A protein surface that mixes exposed hydrophobic side chains with charged ones poses a chemical problem: a binder has to cover the former without stranding the latter away from water. Here a nanobody faces such a site, formed largely of strands and loops, on prostaglandin D2 synthase a from Acanthomorphata. All structures are computed, and every statement about binding rests on a prediction for the interface rather than a measurement.

Target sequence: MGARAAAAAVTAMLVMMVHADVKPQRDFNLQRFAGKWYRVGIAYDSPRFAPFRDHVKISMGTVAALANGNANLTMWDATPIGCLKKLYQYEKTNISGQFTYFSTTHNMVKDITVVETNYTDYAVVLKHKVFNREYTQVALYGRTQKLRNDVVQKFKAFALSWGLSRESILTPPPAENCPPAASASASASSQ

Starting nanobody: QVQLVESGGGLVQAGGSLRLSCAASGFTFSDNYMAWYRQAPGKQRELVAAIISNGGTLYADFVKGRFTISRGNAKNTVYLQMNSLSVEDTAVYYCATYKRISIGRRKRYWGQGTQVTVSS

Predicted structure:
């Protein structure tokens, strides 16, 4: 009898610790976070995403830090219908390292939390969509398209701890021609 | 503890109006998202309207400008003004909050609901 009660208490305590202990990157610095990031890992529990898991590629984005503490994100996603450019306006919150994305066009709100980053190599980002249906995304970003195995394993462990299934955890291959070579070449030529 | 208490439901004729209220306690009201949901007999509970902490509002497509969500932060109360009601609006209406329980995670809490009945 005591063993079953002790095991139940330990299990409940561990679940509470995982959810209660998540914090944003300590002393988060948006200026250091700005610039180019590749999304080299993604886990996402949306049913609309599941059929497309085999088509996911590494996407590229640029974070622009604004003077008011907000951030503009430009993302390039390779899809079966082409390379799509997406623009996001992230509004700061009273919690450093956390942002809100509000879209009246798509009737959605996302809480975005930079959970961990060393700014020069990787970031782990948690996104939680609310209203209508609730969905969770965990993303691994790299300054390059390949990261150390220990970083990749940390991302996978974090995603599992948030209840994302092993099947939803992807480390996709590089995209081809996304962003288009003309856009990338134009940037390099302006040096 | 989170407490949400709805009021203002009742019987109204088609074309009429009702104003629902939801008194909130047990959390920092001004920092959290508030919403109204409804559930008709035999149907799933569905979002009607939401208001987030900066005052931004969302409405389900079926609202079509007939309803207005608002909040009185001084009174810890969220409102739903419902105009041009039709029989299809008959449902139990639920107040909800999305309280932040940790960084990056919210939990949805429900009120007990208030019945709205629209007669033709």
């Amino acid at each position: 009898m005591g063993a079953r009660a002790a095991a139940a208490a330990v299990t409940a305590m561990l679940v509470m610790m995982v959810h209660a202990d998540v914090k944003p990157q300590r002393d988060f610095n948006l200026q250091r976070f700005a610039g180019k990031w590749y999304r080299v890992g993604i886990a996402y529990d949306s049913p609309r995403f599941a059929p497309f898991r085999d088509h996911v590629k590494i996407s590229m984005g640029t974070v622009a830090a604004l003077a008011n503490g907000n951030a503009n994100l430009t993302m390039w996603d390779a899809t079966p219908i082409g390379c799509l450019k997406k623009l996001y306006q992230y509004e700061k919150t009273n919690i450093s390292g956390q942002f809100t994305y509000f879209s009246t066009t798509h009737n959605m709100v996302k809480d975005i939390t930079v959970v961990e980053t060393n700014y020069t190599d990787y970031a782990v980002v948690l996104k939680h969509k609310v209203f209508n249906r609730e969905y969770t995304q965990v993303a691994l970003y790299g300054r390059t398209q390949k990261l150390r195995n220990d970083v990749v394993q940390k991302f996978k462990a974090f995603a599992l701890s948030w209840g994302l299934s092993r099947e939803s955890i992807l480390t996709p291959p590089p995209a081809e021609n996304c962003p288009p070579a003309a856009s990338a070449s134009a940037s390099a030529s302006s040096q | 503890q989170v407490q949400l208490v709805e009021s203002g439901g009742g019987l109204v004729q088609a074309g009429g109006s009702l104003r629902l209220s939801c008194a909130a306690s047990g959390f920092t009201f001004s920092d959290n998202y508030m919403a109204w949901y409804r559930q008709a007999p035999g149907k799933q509970r569905e979002l009607v309207a939401a208001i987030i902490s900066n005052g931004g509002t969302l409405y389900a497509d079926f609202v079509k400008g007939r309803f207005t969500i608002s909040r009185g932060n001084a009174k810890n109360t969220v409102y739903l003004q419902m105009n041009s009601l039709s029989v299809e609006d008959t449902a139990v209406y639920y107040c909800a909050t999305y309280k932040r329980i940790s960084i990056g995670r919210r939990k949805r809490y429900w009120g007990q609901g208030t019945q709205v009945t629209v007669s033709s």

Each round mutates the baseline, the best design so far, and is judged against it.

## Round 1: I103R

I103, in the binder's CDR3 loop, lies against target V22, K23, P24, I95 and T113. With arginine there, the design ranks worse and is set aside. The variant cannot be placed reliably, but a charge may be ill suited to this partly nonpolar patch.

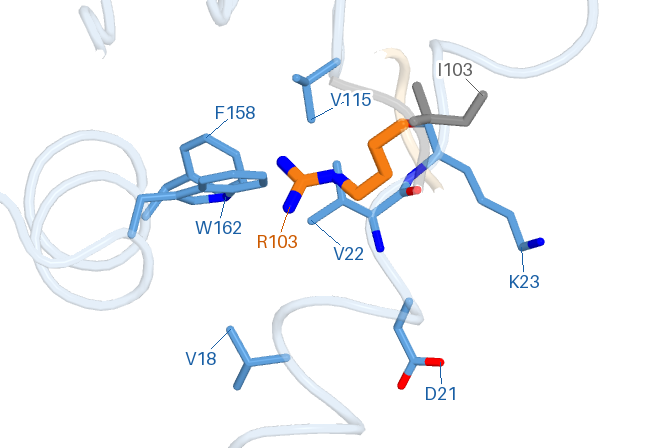
I103R laid onto the earlier pose near target V22, K23 and W162, with the old side chain gray, the new one orange and target residues blue. Only one of the repeated predictions is pictured each time, with dashes for its possible hydrogen bonds; the text goes by what most predictions agree on, which may be fewer bonds.

## Round 2: G56R

G56 in CDR2 only grazes target F102. Arginine is predicted to improve binding greatly, and G56R enters the baseline. The new side chain lies along F102 and forms a salt bridge with target E91, probably exploiting strand residues that glycine could hardly reach. Elsewhere, binder R108 gains a salt bridge to target E134.

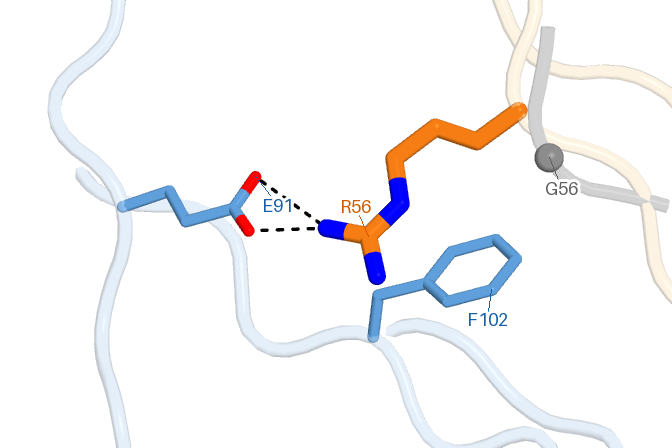
G56R with target E91 and F102.

## Round 3: A35Y/I103D

A35 in CDR1 touches target F131, while I103 now meets target V22, P24, I95 and Q98. The double mutant ranks far lower, and its pose is uncertain. Tyrosine may crowd F131, or aspartate may be costly to bury; the effects cannot be separated.

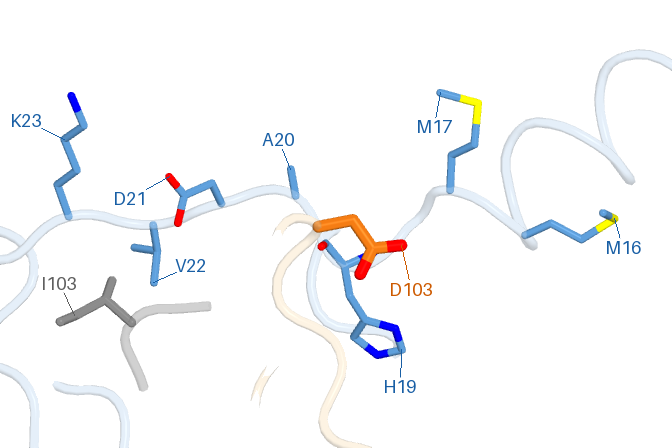
I103D laid onto the earlier pose, near target D21, V22 and K23.

## Round 4: A50W/Y98W

A50 in CDR2 contacts target F131, and Y98 in CDR3 contacts target V130, F131 and E134. The tryptophans make a much poorer predicted binder. Both touch V130 but neither holds F131, which binder Y33 and I52 also lose. Their combined bulk seems to disrupt the fit around this aromatic loop residue.

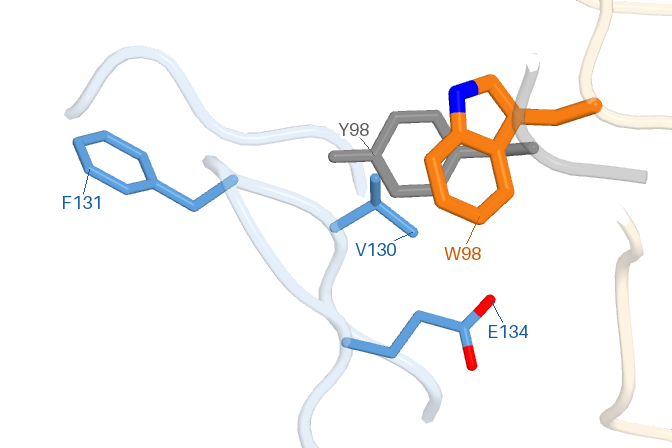
Y98W with target V130, F131 and E134.

## Round 5: Y33T/A50V

Y33 in CDR1 rests against target V109, V130 and F131 and hydrogen-bonds to target D111; binder A50 also adjoins F131. The pair ranks far worse, with no dependable model of the complex. Threonine is probably too short to do the tyrosine's work, although branched valine could also interfere.

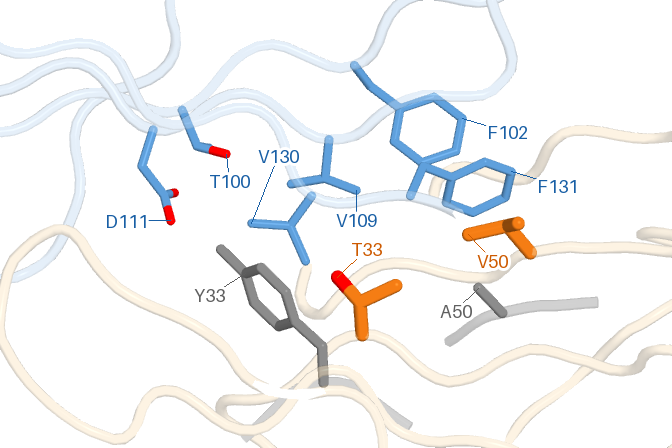
Y33T/A50V with target V109, D111, V130 and F131.

## Round 6: A50L/L58Q

Both CDR2 residues touch target F131, and L58 also meets target F102 and N107. Together the mutations are predicted to impair binding. L50 retains F131, whereas Q58 gives it up and hydrogen-bonds to the backbone of target S103. Binder Y98 and R108 lose target E134. The new hydrogen bond apparently fails to repay these losses.

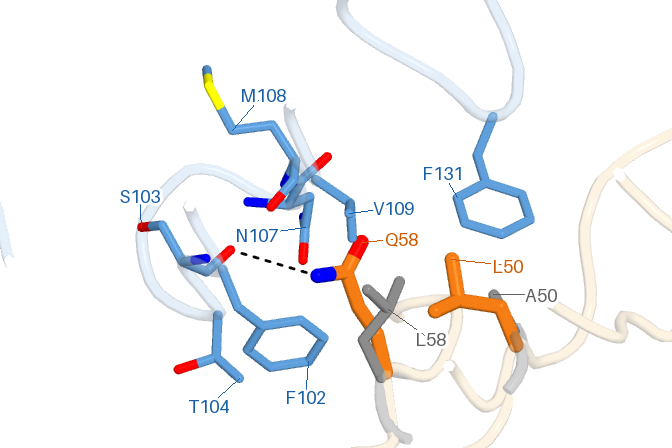
A50L/L58Q with target F102, S103, N107 and F131.

## Round 7: K99P/G104F

In CDR3, K99 has no lasting target contact, and G104 merely brushes target Q98, T113, L126, H128 and W162. This variant ranks higher, so both mutations join G56R in the baseline.

F104 settles among target V22, K23, T113, V115, L126 and W162, while P99 makes no steady contact. Binder R100 gains a salt bridge to target D111, and framework Y37 a hydrogen bond to the backbone of target N132. Covering a largely hydrophobic patch with an aromatic ring is a plausible explanation, but proline may contribute by shaping the loop.

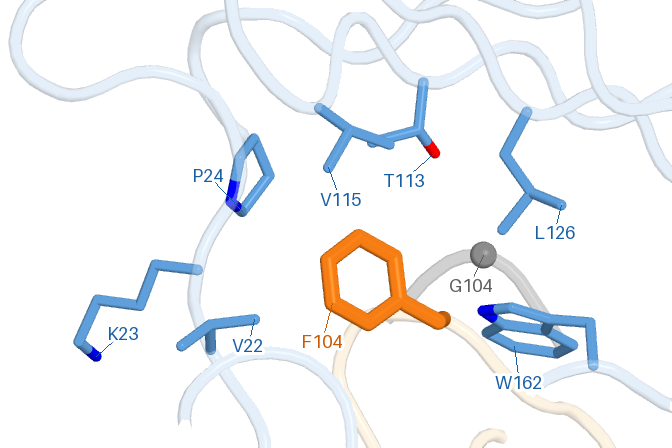
G104F with target V22, T113, V115, L126 and W162.

## Round 8: R100P

R100 in CDR3 pairs with target D111. Proline is predicted to impair binding severely. It has no stable target contact, and renewed contact between binder Y98 and target E134 does not compensate. The lost salt bridge is the likely cause, perhaps compounded by consecutive prolines constraining the backbone.

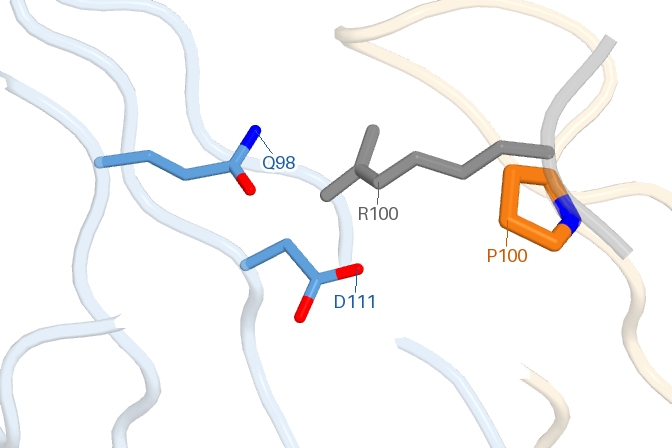
R100P with target Q98 and D111.

## Round 9: L58G/I103R

L58 now sits against target F102 and N107; I103 touches target K23 and P24 and makes a backbone hydrogen bond to target Q98. The combination ranks far lower. G58 scarcely reaches its neighbours, and R103 keeps P24 and Q98 but loses K23. Both may cost packing, and I103R alone ranked worse on the starting design.

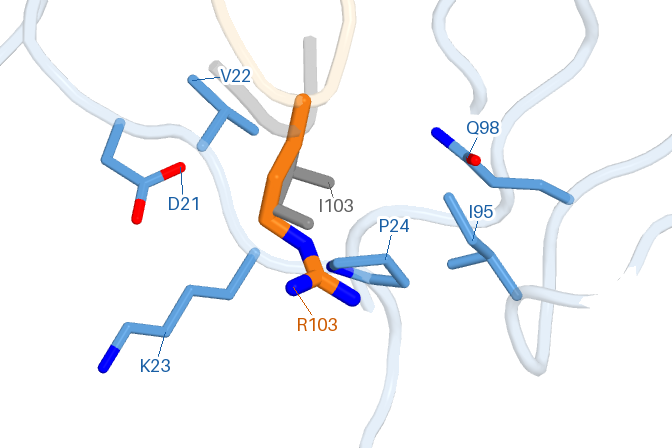
I103R with target K23, P24 and Q98.

## Round 10: L58D/S102R

L58 contacts target F102 and N107, whereas S102 in CDR3 has no regular partner. The result is a far poorer predicted binder. D58 stays against F102, adds target T104 and hydrogen-bonds to N107, while R102 reaches target H19 and D21. Stripping water from a carboxylate beside an aromatic ring may outweigh these gains, though neither mutation is tested alone.

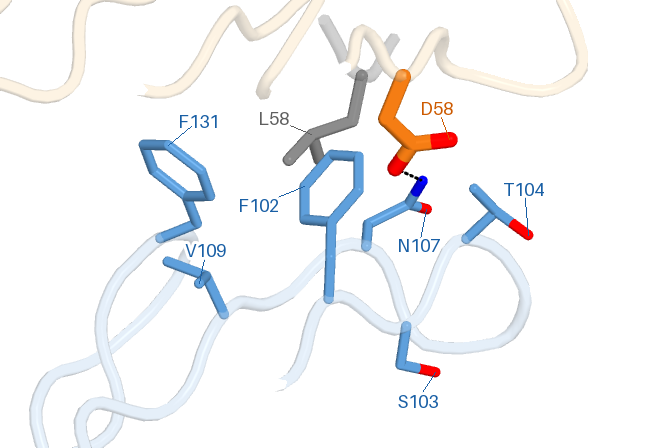
L58D with target F102, T104 and N107.

## Round 11: I52N

I52 in CDR2 nestles among target F102, V109 and F131. Asparagine ranks much worse. It hydrogen-bonds to target E91 instead, while binder Y33 and A35 lose F131 and Y33 loses its bond to target D111. Isoleucine appears to support a hydrophobic cluster that a polar residue of similar size cannot maintain.

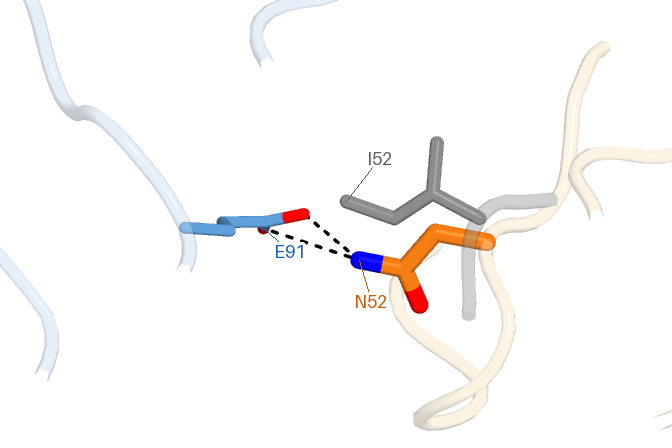
I52N with target E91, the old binder laid onto the new pose.

## Round 12: L58F

The leucine beside target F102 and N107 now changes alone. Phenylalanine is predicted to impair binding sharply. It keeps those partners and adds target T104, M108, V109 and F131, so the contacts do not explain the result. Touching more of the target need not mean fitting it better.

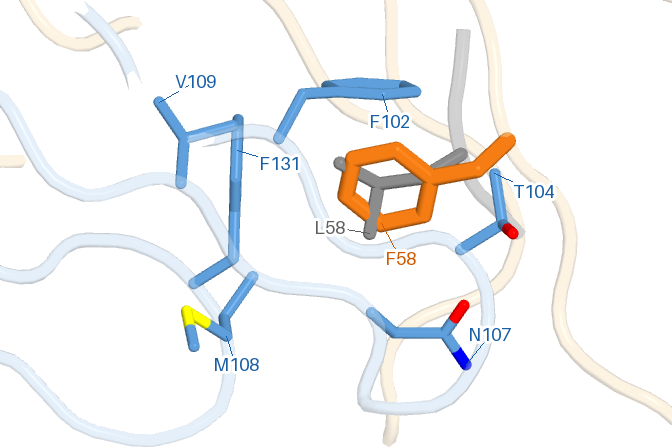
L58F with target F102, N107, M108 and F131.

## Round 13: Y33H

Y33 combines a hydrogen bond to target D111 with contacts to target V109, V130 and F131. With histidine, the design ranks far lower. H33 preserves the bond and F131 but loses both valines, and the binder shifts. This suggests that tyrosine's larger ring matters beyond its hydrogen bonding.

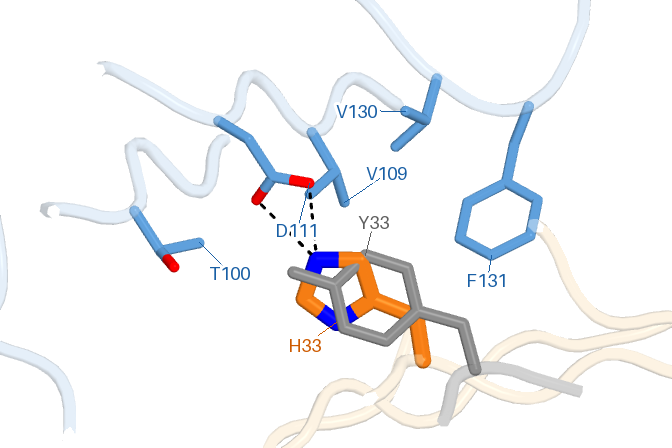
Y33H with target V109, D111, V130 and F131.

## Round 14: R56G

R56 pairs with target E91 and leans on target F102. Restoring glycine gives a much poorer predicted binder. Both interactions vanish, supporting the inference that they remain valuable after the CDR3 changes.

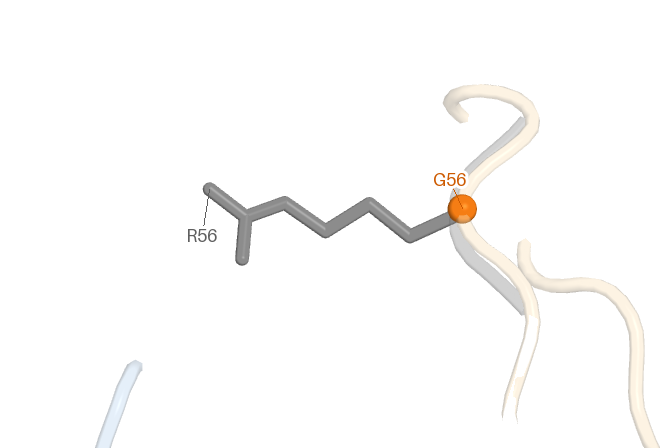
R56G, the old binder laid onto the new pose, with no target residue near enough to draw.

## Round 15: R106K

R106 in CDR3 forms a salt bridge with target D111. Lysine ranks far worse despite its equal charge. It touches target H128 instead, and the pose moves, separating binder I52 from target F131. Arginine's longer reach and flat guanidinium group may be needed to engage D111 from here.

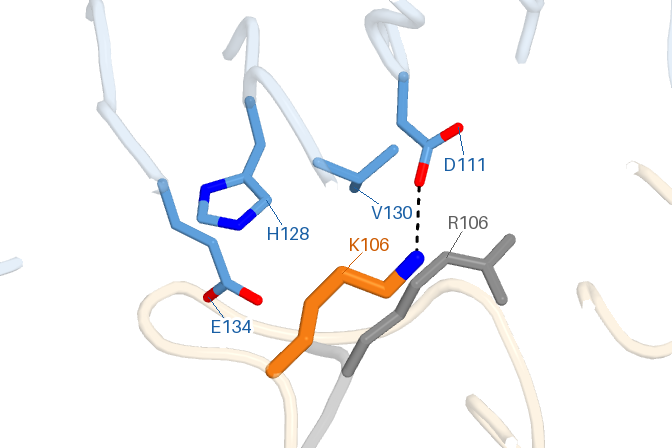
R106K with target D111 and H128.

## What the target asks of a binder

The best design comes from round 7. It carries G56R/K99P/G104F, ranks far better than the start and has a confidently predicted interface.

Final nanobody: QVQLVESGGGLVQAGGSLRLSCAASGFTFSDNYMAWYRQAPGKQRELVAAIISNGRTLYADFVKGRFTISRGNAKNTVYLQMNSLSVEDTAVYYCATYPRISIFRRKRYWGQGTQVTVSS

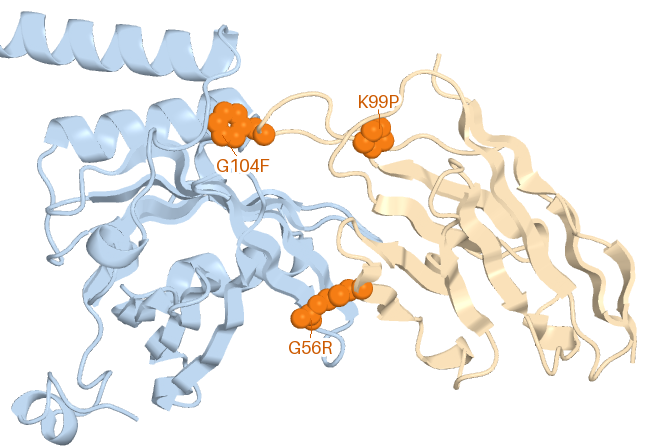
The final complex, target pale blue and binder pale orange, with the G56R/K99P/G104F side chains as orange spheres.

The predictions favor a closely fitted hydrophobic centre around target F102, V109, V130 and F131. On the binder, that means tyrosine at 33, isoleucine at 52 and leucine at 58. Alanines at 35 and 50 and tyrosine at 98 also seem suitable, although they were changed only in pairs. In CDR3, the predictions favor isoleucine at 103 and, together with P99, an aromatic ring at 104 facing target V115, L126 and W162.

The target's acidic residues are met by binder arginines: R56 for E91, and R100 and R106 for D111. Binder R108 pairs with target E134 but is untested. The models argue against removing the tested arginines, even for lysine at 106, against adding bulk around target F131, and against putting polar or charged side chains at binder positions 52, 58 and 103.